Case study: a minibinder against a TPR domain-containing protein from Brassica

The target is the At2g35280-like TPR domain-containing protein from Brassica; the sequence shown may be one domain of it.

Target sequence: MKFCLRYGNREAHYIEGVKHLFALHDRTKGMRHLKISATKNYKRGKYLYAILKLLAGDHVEGMNLLDVHKWRSNTYVVDKLWNQVKRSLHEVPIIKNSFYCTNMILIMPPRACELNKLENRCSKCFYYKEMARFMELVHRG
Starting binder sequence: MSEKEKKIVKEMNKVVDQAYKFVEKNEKEAERMGKSGEMPKKEAKKTLNNGKMAKKVLEDIKEEGEYSKAQQATLEERLRFFKS

Folding the sequences together gives this model.
Amino acid sequence: MKFCLRYGNREAHYIEGVKHLFALHDRTKGMRHLKISATKNYKRGKYLYAILKLLAGDHVEGMNLLDVHKWRSNTYVVDKLWNQVKRSLHEVPIIKNSFYCTNMILIMPPRACELNKLENRCSKCFYYKEMARFMELVHRG
Amino acid sequence: MSEKEKKIVKEMNKVVDQAYKFVEKNEKEAERMGKSGEMPKKEAKKTLNNGKMAKKVLEDIKEEGEYSKAQQATLEERLRFFKS
Repeated sequence: MKFCLRYGNREAHYIEGVKHLFALHDRTKGMRHLKISATKNYKRGKYLYAILKLLAGDHVEGMNLLDVHKWRSNTYVVDKLWNQVKRSLHEVPIIKNSFYCTNMILIMPPRACELNKLENRCSKCFYYKEMARFMELVHRG
Repeated sequence: MSEKEKKIVKEMNKVVDQAYKFVEKNEKEAERMGKSGEMPKKEAKKTLNNGKMAKKVLEDIKEEGEYSKAQQATLEERLRFFKS
């Protein structure tokens, strides 16, 4: 793969993962490449893989993968990674995956919790917001 | 209930109904893809279970039926991805 000579193995897997997931409609191959990028400790690959696991309904795994970035202490790292992912996807045509929308309903914050607290950042509120901002990007077309 | 509150409930019920139908469509598609091999069978089963659970969340939202304008805006934001 010629990308391995220029971008390194982990970044090439990230690029291939994104291409297969969003442009080529090959979820299985795309997730496999993205997982390899994540296991090779490519930070934006690990972050994007976590978001896609949440969207696929693998909530425990996705939450654990996001927790690696220690967002409870502060959100600087996850927000920096989000901006990097957003930039890398800006010029990529993204095909919507309707199953992601179904899975977001499953981790909506409890109604009473959200209604009673303006800045409540429980684990469900954080993970929902991470999925929501990704879906805003996807629905931009 | 005021006319404003009736309109909010009516609009919210439309959003919930649209999301419910969207989940049902996705369940049928996941079942088809699992049978055809386009989706691994384990993933298709998981998607069906998540669809069932998502429909229960939507039923609970509709059953509660008491929305403020702020609550409606928040829920619509969460469900906007199901609107055409």

Every structure and outcome here was computed, not measured, so experiments might show different effects on binding.

Trial 1. Consequence of E43K/E64L: much weaker predicted binding than the starting design, which served as the first running best and stayed in place. Glu43 and Glu64 both sat on the binder's second helix, where they formed salt bridges with the target's Arg27 and Arg111. Lys43 carried the same charge as Arg27, and Leu64 had no charge to offer Arg111. Losing both charge pairs together may explain the drop, but the model gave no reliable pose for the variant, so its actual contacts are unknown.

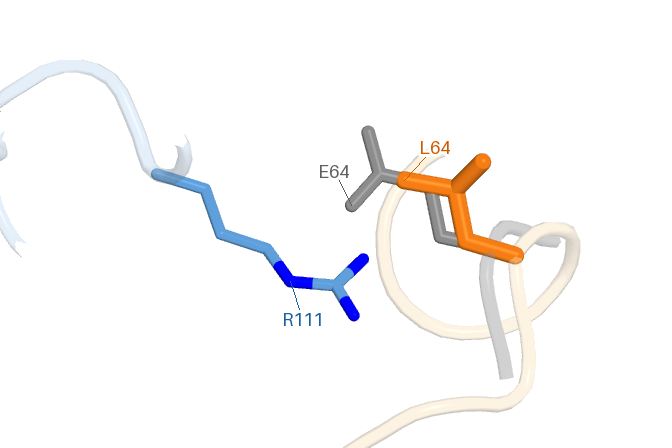
Close-up of E64L laid onto the earlier design's pose, with the old side chain gray, the new one orange and the target's Arg111 blue. Dashes in these pictures mark polar contacts in a single prediction; the description keeps to bonds found in a majority of the models.

Trial 2. The N26F/E64Q variant was predicted to bind the target about as well as the running best, and neither edit was kept. On the binder's first helix, the Asn26 side chain had hydrogen-bonded to the target's Ser98 and Thr102 and lain against Phe99. Phe26 gave up those bonds and lay against Ser98, Cys101 and Thr102. Gln64 only grazed Arg111, where Glu64 had formed a salt bridge. The binder also shifted: its Glu43 and Lys46 moved against the target's Phe99, while its Phe22, Val23 and Ala30 lost contacts. The aromatic ring's new contacts may have offset the lost polar ones.

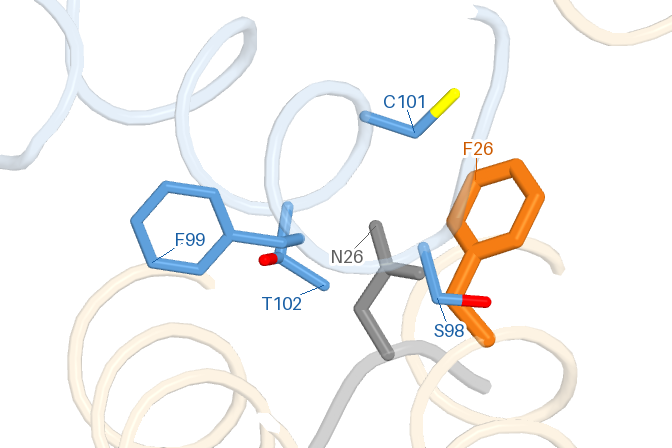
Close-up of N26F beside the target's Ser98, Phe99, Cys101 and Thr102.

Trial 3. E43Q/L58W seemed, by prediction, to hurt binding badly, and the running best was unchanged. Glu43 had paired with the target's Arg27; Gln43, being uncharged, could not form that salt bridge. Leu58, further along the second helix, had rested against the target's Ile105, and Trp58 was much bulkier. That extra bulk may not have fitted beside Ile105. No dependable pose was obtained, and the two edits cannot be separated.

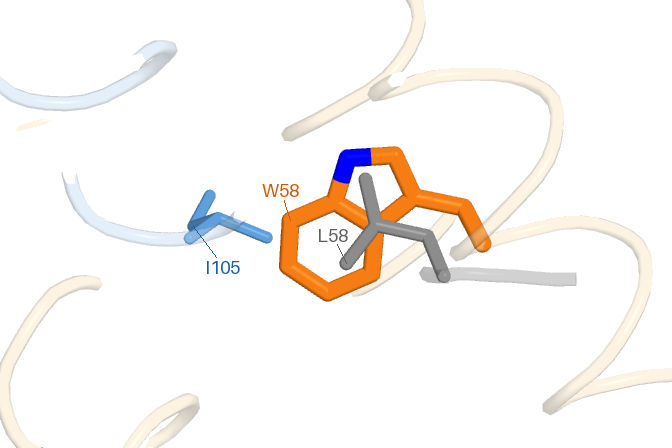
Close-up of L58W beside the target's Ile105.

Trial 4. M39R/F81Y: binding was predicted to deteriorate versus the running best, which was retained. Met39, in the loop between the binder's first two helices, had touched the target's Phe99. Phe81, on the third helix, had lain against Cys101, Met135 and His139. Arg39 brought a charge and Tyr81 a hydroxyl group to places the binder had filled with nonpolar side chains. That added polarity may have been costly, although the variant's pose was too uncertain to show which edit mattered.

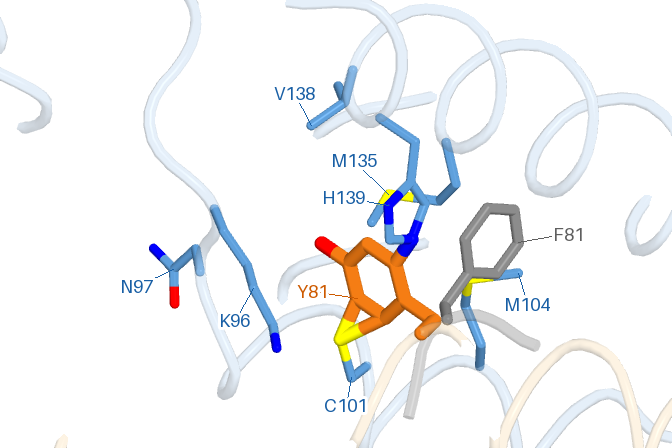
Close-up of F81Y among target residues including Cys101, Met104, Met135 and His139.

Trial 5. Given E66Q/R78K, the variant was expected to equal the running best in binding the target, and it did not replace it. Glu66, in the loop before the binder's third helix, had made only slight contact with the target's Arg111; Gln66 hydrogen-bonded to Arg111 through its backbone. Arg78, on the third helix, had lain against Tyr128. Lys78 kept that contact, also touched Ala132, and formed a salt bridge with Glu136. Arginine and lysine are both long and positively charged, which may be why so little changed.

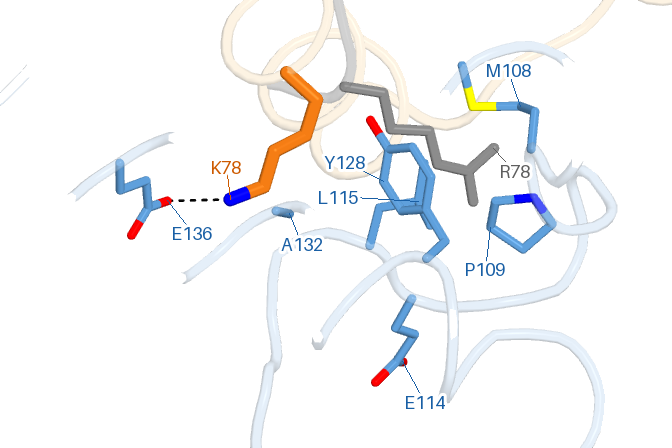
Close-up of R78K near the target's Tyr128, Ala132 and Glu136.

Trial 6. Consequence of L58A/F82E: far weaker predicted binding, with the running best left as it was. Leu58 had rested against the target's Ile105, and Ala58 offered a much smaller side chain there. Phe82, near the end of the binder's third helix, had lain against Cys101 and Ile105. Glu82 put a negative charge in that mostly nonpolar spot, a plausible reason for the loss. The model settled on no trustworthy pose, so the two effects remain entangled.

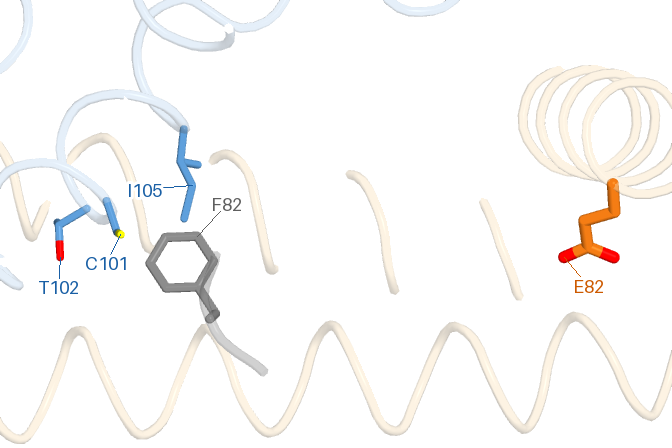
Close-up of F82E laid onto the earlier design's pose, near the target's Cys101, Thr102 and Ile105.

Trial 7. The A54Q/F81L variant was predicted to bind the target worse, and neither edit was adopted. Ala54, on the binder's second helix, had sat against the target's Ile105; Gln54 was longer and polar. Phe81 had contacted Cys101, Met135 and His139, and Leu81 was still nonpolar but lacked the aromatic ring. A poorer fit at either position could account for the result. Without a reliable pose, the contacts could not settle which.

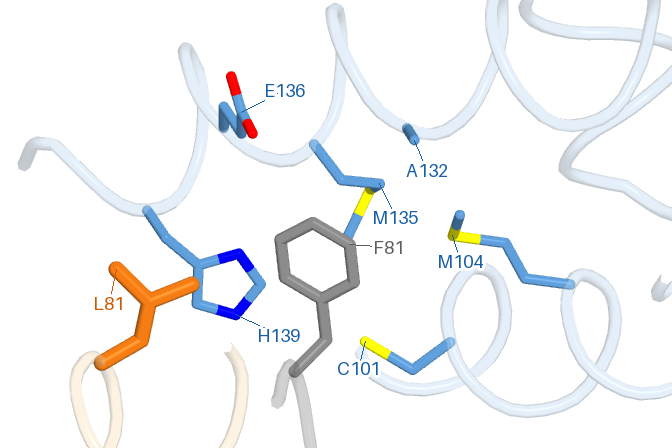
Close-up of F81L laid onto the earlier design's pose, near target residues including Cys101, Met135 and His139.

Trial 8. N26F/E43R seemed not to matter for predicted binding, and the running best stood. As in trial 2, Phe26 lost the side-chain hydrogen bonds of Asn26 and lay against the target's Ser98, Cys101 and Thr102; here its backbone also hydrogen-bonded to Ser98. Arg43 replaced a salt bridge with a like charge close to the target's Arg27, but it rested against Phe99. In the shifted pose, the binder's Glu29 gained a hydrogen bond to Ser98, while Phe22, Val23 and Ala30 lost contacts. These gains may have balanced the unfavorable charge at position 43.

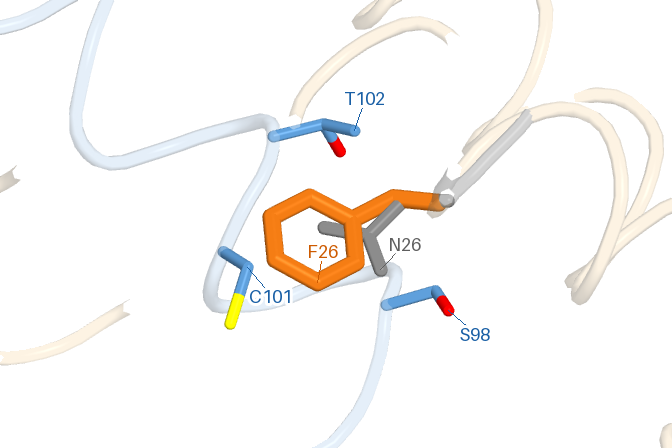
Close-up of N26F, with the old binder laid onto the new pose, near the target's Ser98, Cys101 and Thr102.

Trial 9. N50R/T74A: binding was predicted to improve over the running best, and both edits were carried forward. Asn50, on the binder's second helix, had hydrogen-bonded to the target's Asn103 and touched Leu106. Arg50 kept a bond to Asn103 and also lay against Phe99 and Thr102. On the third helix, Thr74 had made no lasting contact, whereas Ala74 rested against Met108 and Pro109. The binder shifted, bringing its Met33 and Met39 to the target's His25 but costing Asn26 its hydrogen bonds to Ser98. The longer reach of arginine may have helped in this pose, though Ala74 could share the credit.

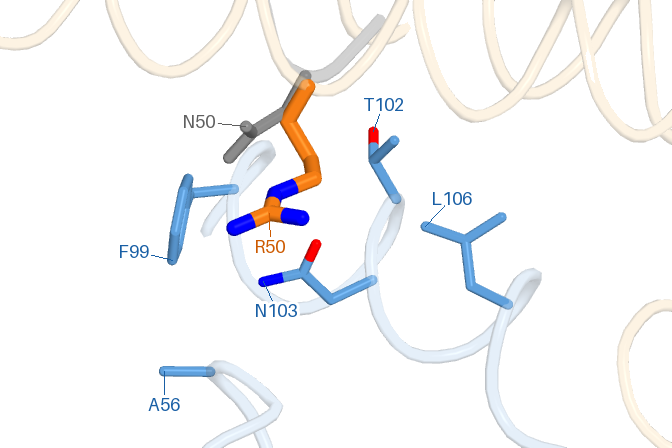
Close-up of N50R, with the old binder laid onto the new pose, near target residues including Phe99, Thr102, Asn103 and Leu106.

Trial 10. Given E38D/F81Y, made in the design now carrying Arg50 and Ala74, the variant was expected to fall short of the running best, which was kept. Position 38, in the loop after the binder's first helix, hardly changed: Asp38 grazed the target's Leu24 and His25 just as Glu38 had. Phe81 had lain against Ala132, Met135 and Glu136, but Tyr81 kept only Glu136. Nearby, the binder's Arg78 exchanged hydrogen bonds to the backbone of Ile105 and Ile107 for one to Tyr128. The lost contacts make Tyr81 the likelier cause, without proving it.

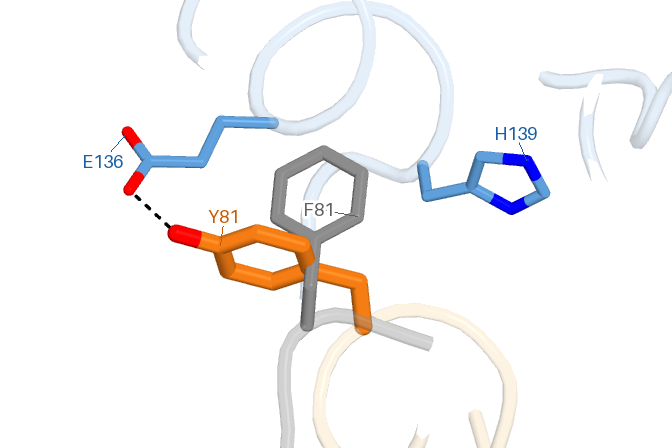
Close-up of F81Y, with the old binder laid onto the new pose, near the target's Glu136 and His139.

Trial 11. Consequence of E43R/L58F: greatly weakened predicted binding, so the running best was retained. Glu43 had formed a salt bridge with the target's Arg27 and hydrogen bonds to Thr28, despite lying near the like-charged Asp26 of the target. Leu58 had rested against Ile105. E43R had been tolerated alongside N26F in trial 8, so reversed charge alone is not a secure explanation. The larger ring of Phe58 may have fitted poorly beside Ile105, but no clear pose emerged to test this.

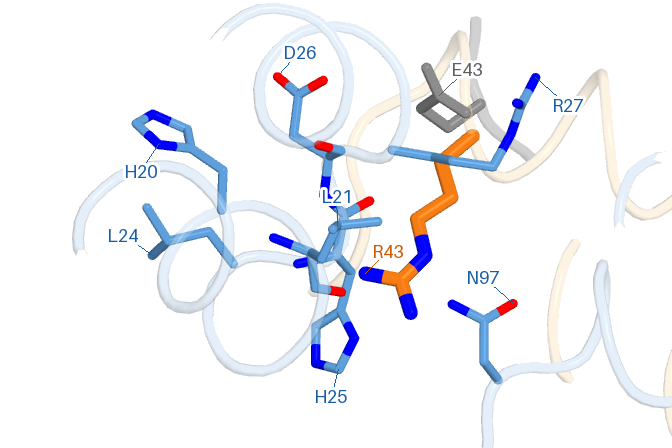
Close-up of E43R laid onto the earlier design's pose, near target residues including His25, Asp26 and Arg27.

Trial 12. The G51S/F82R variant was predicted to bind the target far worse, and the running best remained. Gly51, on the binder's second helix, had made only slight contact with the target's Thr102. Phe82 had lain against Cys101 and Met104, and Arg82 replaced its ring with a long, positively charged side chain. A charge among those nonpolar neighbors may explain much of the loss. The model offered no dependable pose, and the part played by Ser51 is unknown.

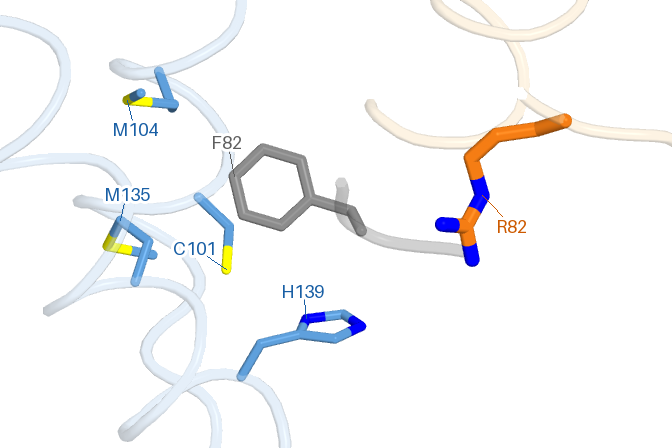
Close-up of F82R laid onto the earlier design's pose, near the target's Cys101, Met104, Met135 and His139.

Trial 13. R50F/F81L seemed, by prediction, to hurt binding severely, and neither edit was kept. Phe50 still lay against the target's Phe99, Thr102 and Asn103, but it lost the hydrogen bond that Arg50 had made to Asn103. Leu81 kept contact with Glu136 and lost Ala132 and Met135. Elsewhere, the binder's Thr47 and Leu58 came away from Ser98 and Ile105. Leucine's lack of an aromatic ring may have left position 81 poorly filled, though the edit at position 50 could also have contributed.

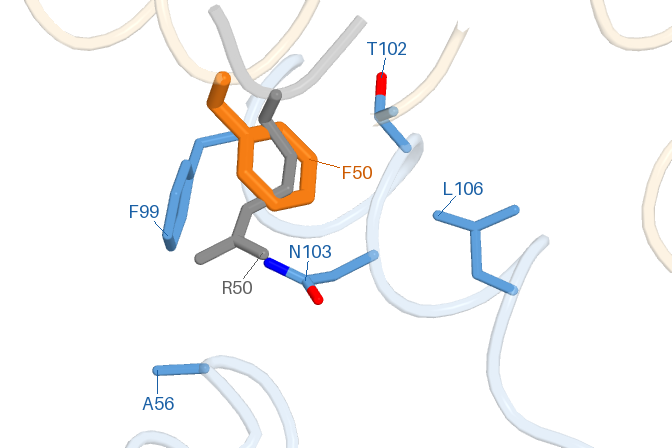
Close-up of R50F near target residues including Phe99, Thr102, Asn103 and Leu106.

Trial 14. R50Q/L58V: binding was predicted to deteriorate versus the running best, which was unchanged. Gln50 kept a hydrogen bond to the target's Asn103 and contact with Phe99, but no longer lay against Thr102 or Asn103. Val58 barely reached Ile105, where Leu58 had rested firmly. Both new side chains were shorter than the old ones, and the reduced contact may explain the loss. The trial does not show which mattered more.

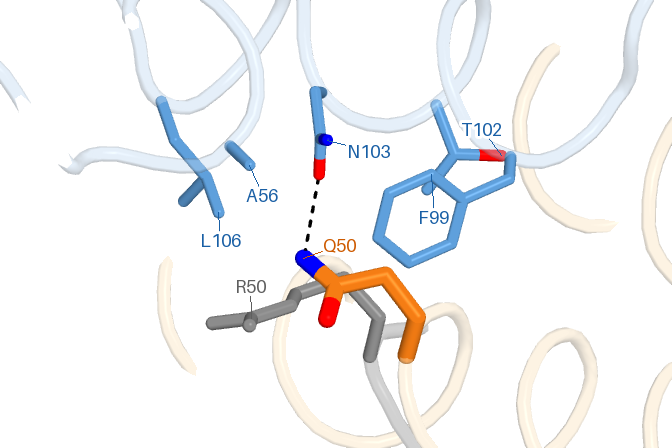
Close-up of R50Q near target residues including Phe99, Thr102, Asn103 and Leu106.

Trial 15. Given F22G/N26D, the variant was expected to surpass the running best in binding the target, and both edits were carried forward. Both positions lie on the binder's first helix. Phe22 had touched the target's Cys101, and Gly22 made no lasting contact. Asn26 had hydrogen-bonded to Thr102; the binder's new Asp26 hydrogen-bonded to both Ser98 and Thr102 and also lay against Phe99. The pose shifted so that the binder's Glu29, Ala30 and Met33 gathered against Phe99, while contacts with the target's His25 and Asp26 were lost. The fuller contact around Phe99 may have outweighed those losses.

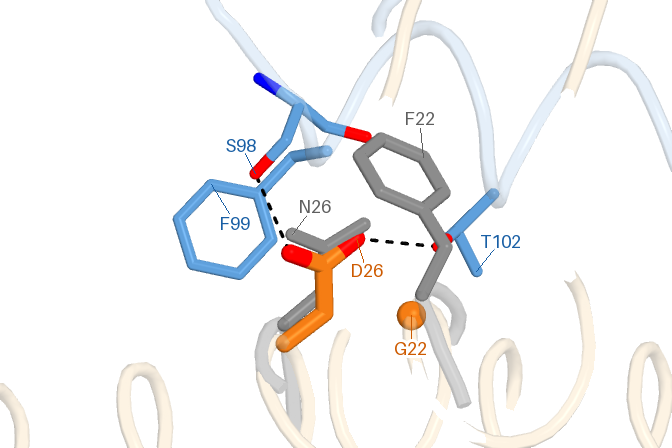
Close-up of N26D and F22G, with the old binder laid onto the new pose, near the target's Ser98, Phe99 and Thr102.

Trial 16. Consequence of R50N/R78I: greatly strengthened predicted binding, and both edits were kept. In the preceding pose, Arg50 had formed a salt bridge with the target's Asp58 and hydrogen bonds to the backbone of Ala56 and Gly57. Asn50, the residue originally found there, hydrogen-bonded to Asn103 and touched Leu106. Ile78 lost Arg78's hydrogen bond to Tyr128, but kept contact with Cys101, Met104 and Tyr128 and added Ile105. Elsewhere, the binder's Glu43 paired with Arg27 and Lys46 with Asp58, while Glu64 lost its salt bridge with Arg111. Removing Arg50 may have freed Asp58 for Lys46, but Ile78's share of the gain is unresolved.

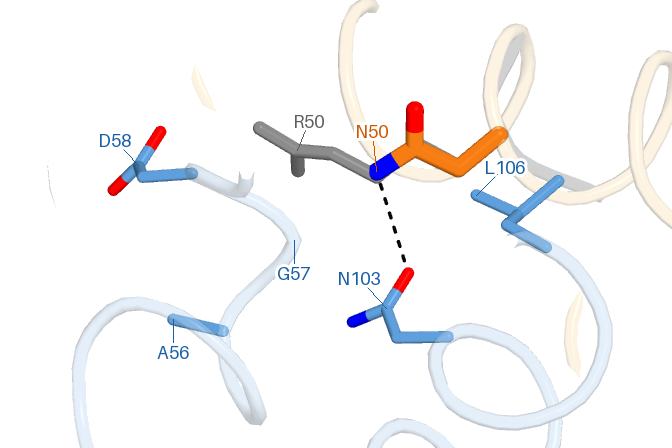
Close-up of R50N near the target's Ala56, Gly57, Asp58, Asn103 and Leu106.

The overall best was the design from trial 16, predicted to bind far better than the starting design. It differs from the start by F22G, N26D, T74A and R78I, with position 50 back to asparagine.

Final binder sequence: MSEKEKKIVKEMNKVVDQAYKGVEKDEKEAERMGKSGEMPKKEAKKTLNNGKMAKKVLEDIKEEGEYSKAQQAALEEILRFFKS

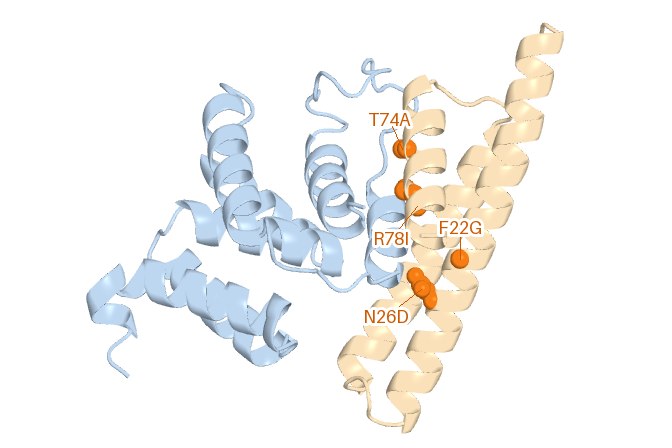
The whole final complex, with the target pale blue, the binder pale orange and the side chains that differ from the start shown as orange spheres.

What this target wants from a binder

The predictions favor a mostly nonpolar interface framed by matched charges. On the binder's first helix, Ala30 and Met33 lie against the target's Phe99, with Met39 joining them from the loop. Asp26 adds hydrogen bonds to Ser98 and Thr102. It came in together with F22G, so its own contribution is unproven; phenylalanine at position 26 was tolerated twice without gain.

On the second helix, Met53, Ala54, Val57 and Leu58 cover the target's Ile105 and Leu106. Leucine looks best at position 58: alanine, valine, phenylalanine and tryptophan all appeared in weaker variants, though always beside another edit. Position 50 depends on its surroundings. Arginine accompanied an early gain, yet asparagine belongs to the best design.

On the third helix, the predictions favor phenylalanine at positions 81 and 82. Tyrosine and leucine at 81 came with losses each time, and so did either charge at 82, again never in isolation. Position 78 accepted arginine or lysine equally, while isoleucine accompanied the largest gain.

Around this core, an acidic residue at 43 suits the target's Arg27, a basic one at 46 suits Asp58, an acidic one at 66 can pair with Arg111, and a basic one at 80 suits Glu136. These pairs are not all strict requirements, since E43R was tolerated once and E66Q cost nothing visible. The choices to avoid are charges among the nonpolar contacts and side chains too large or too small beside Ile105.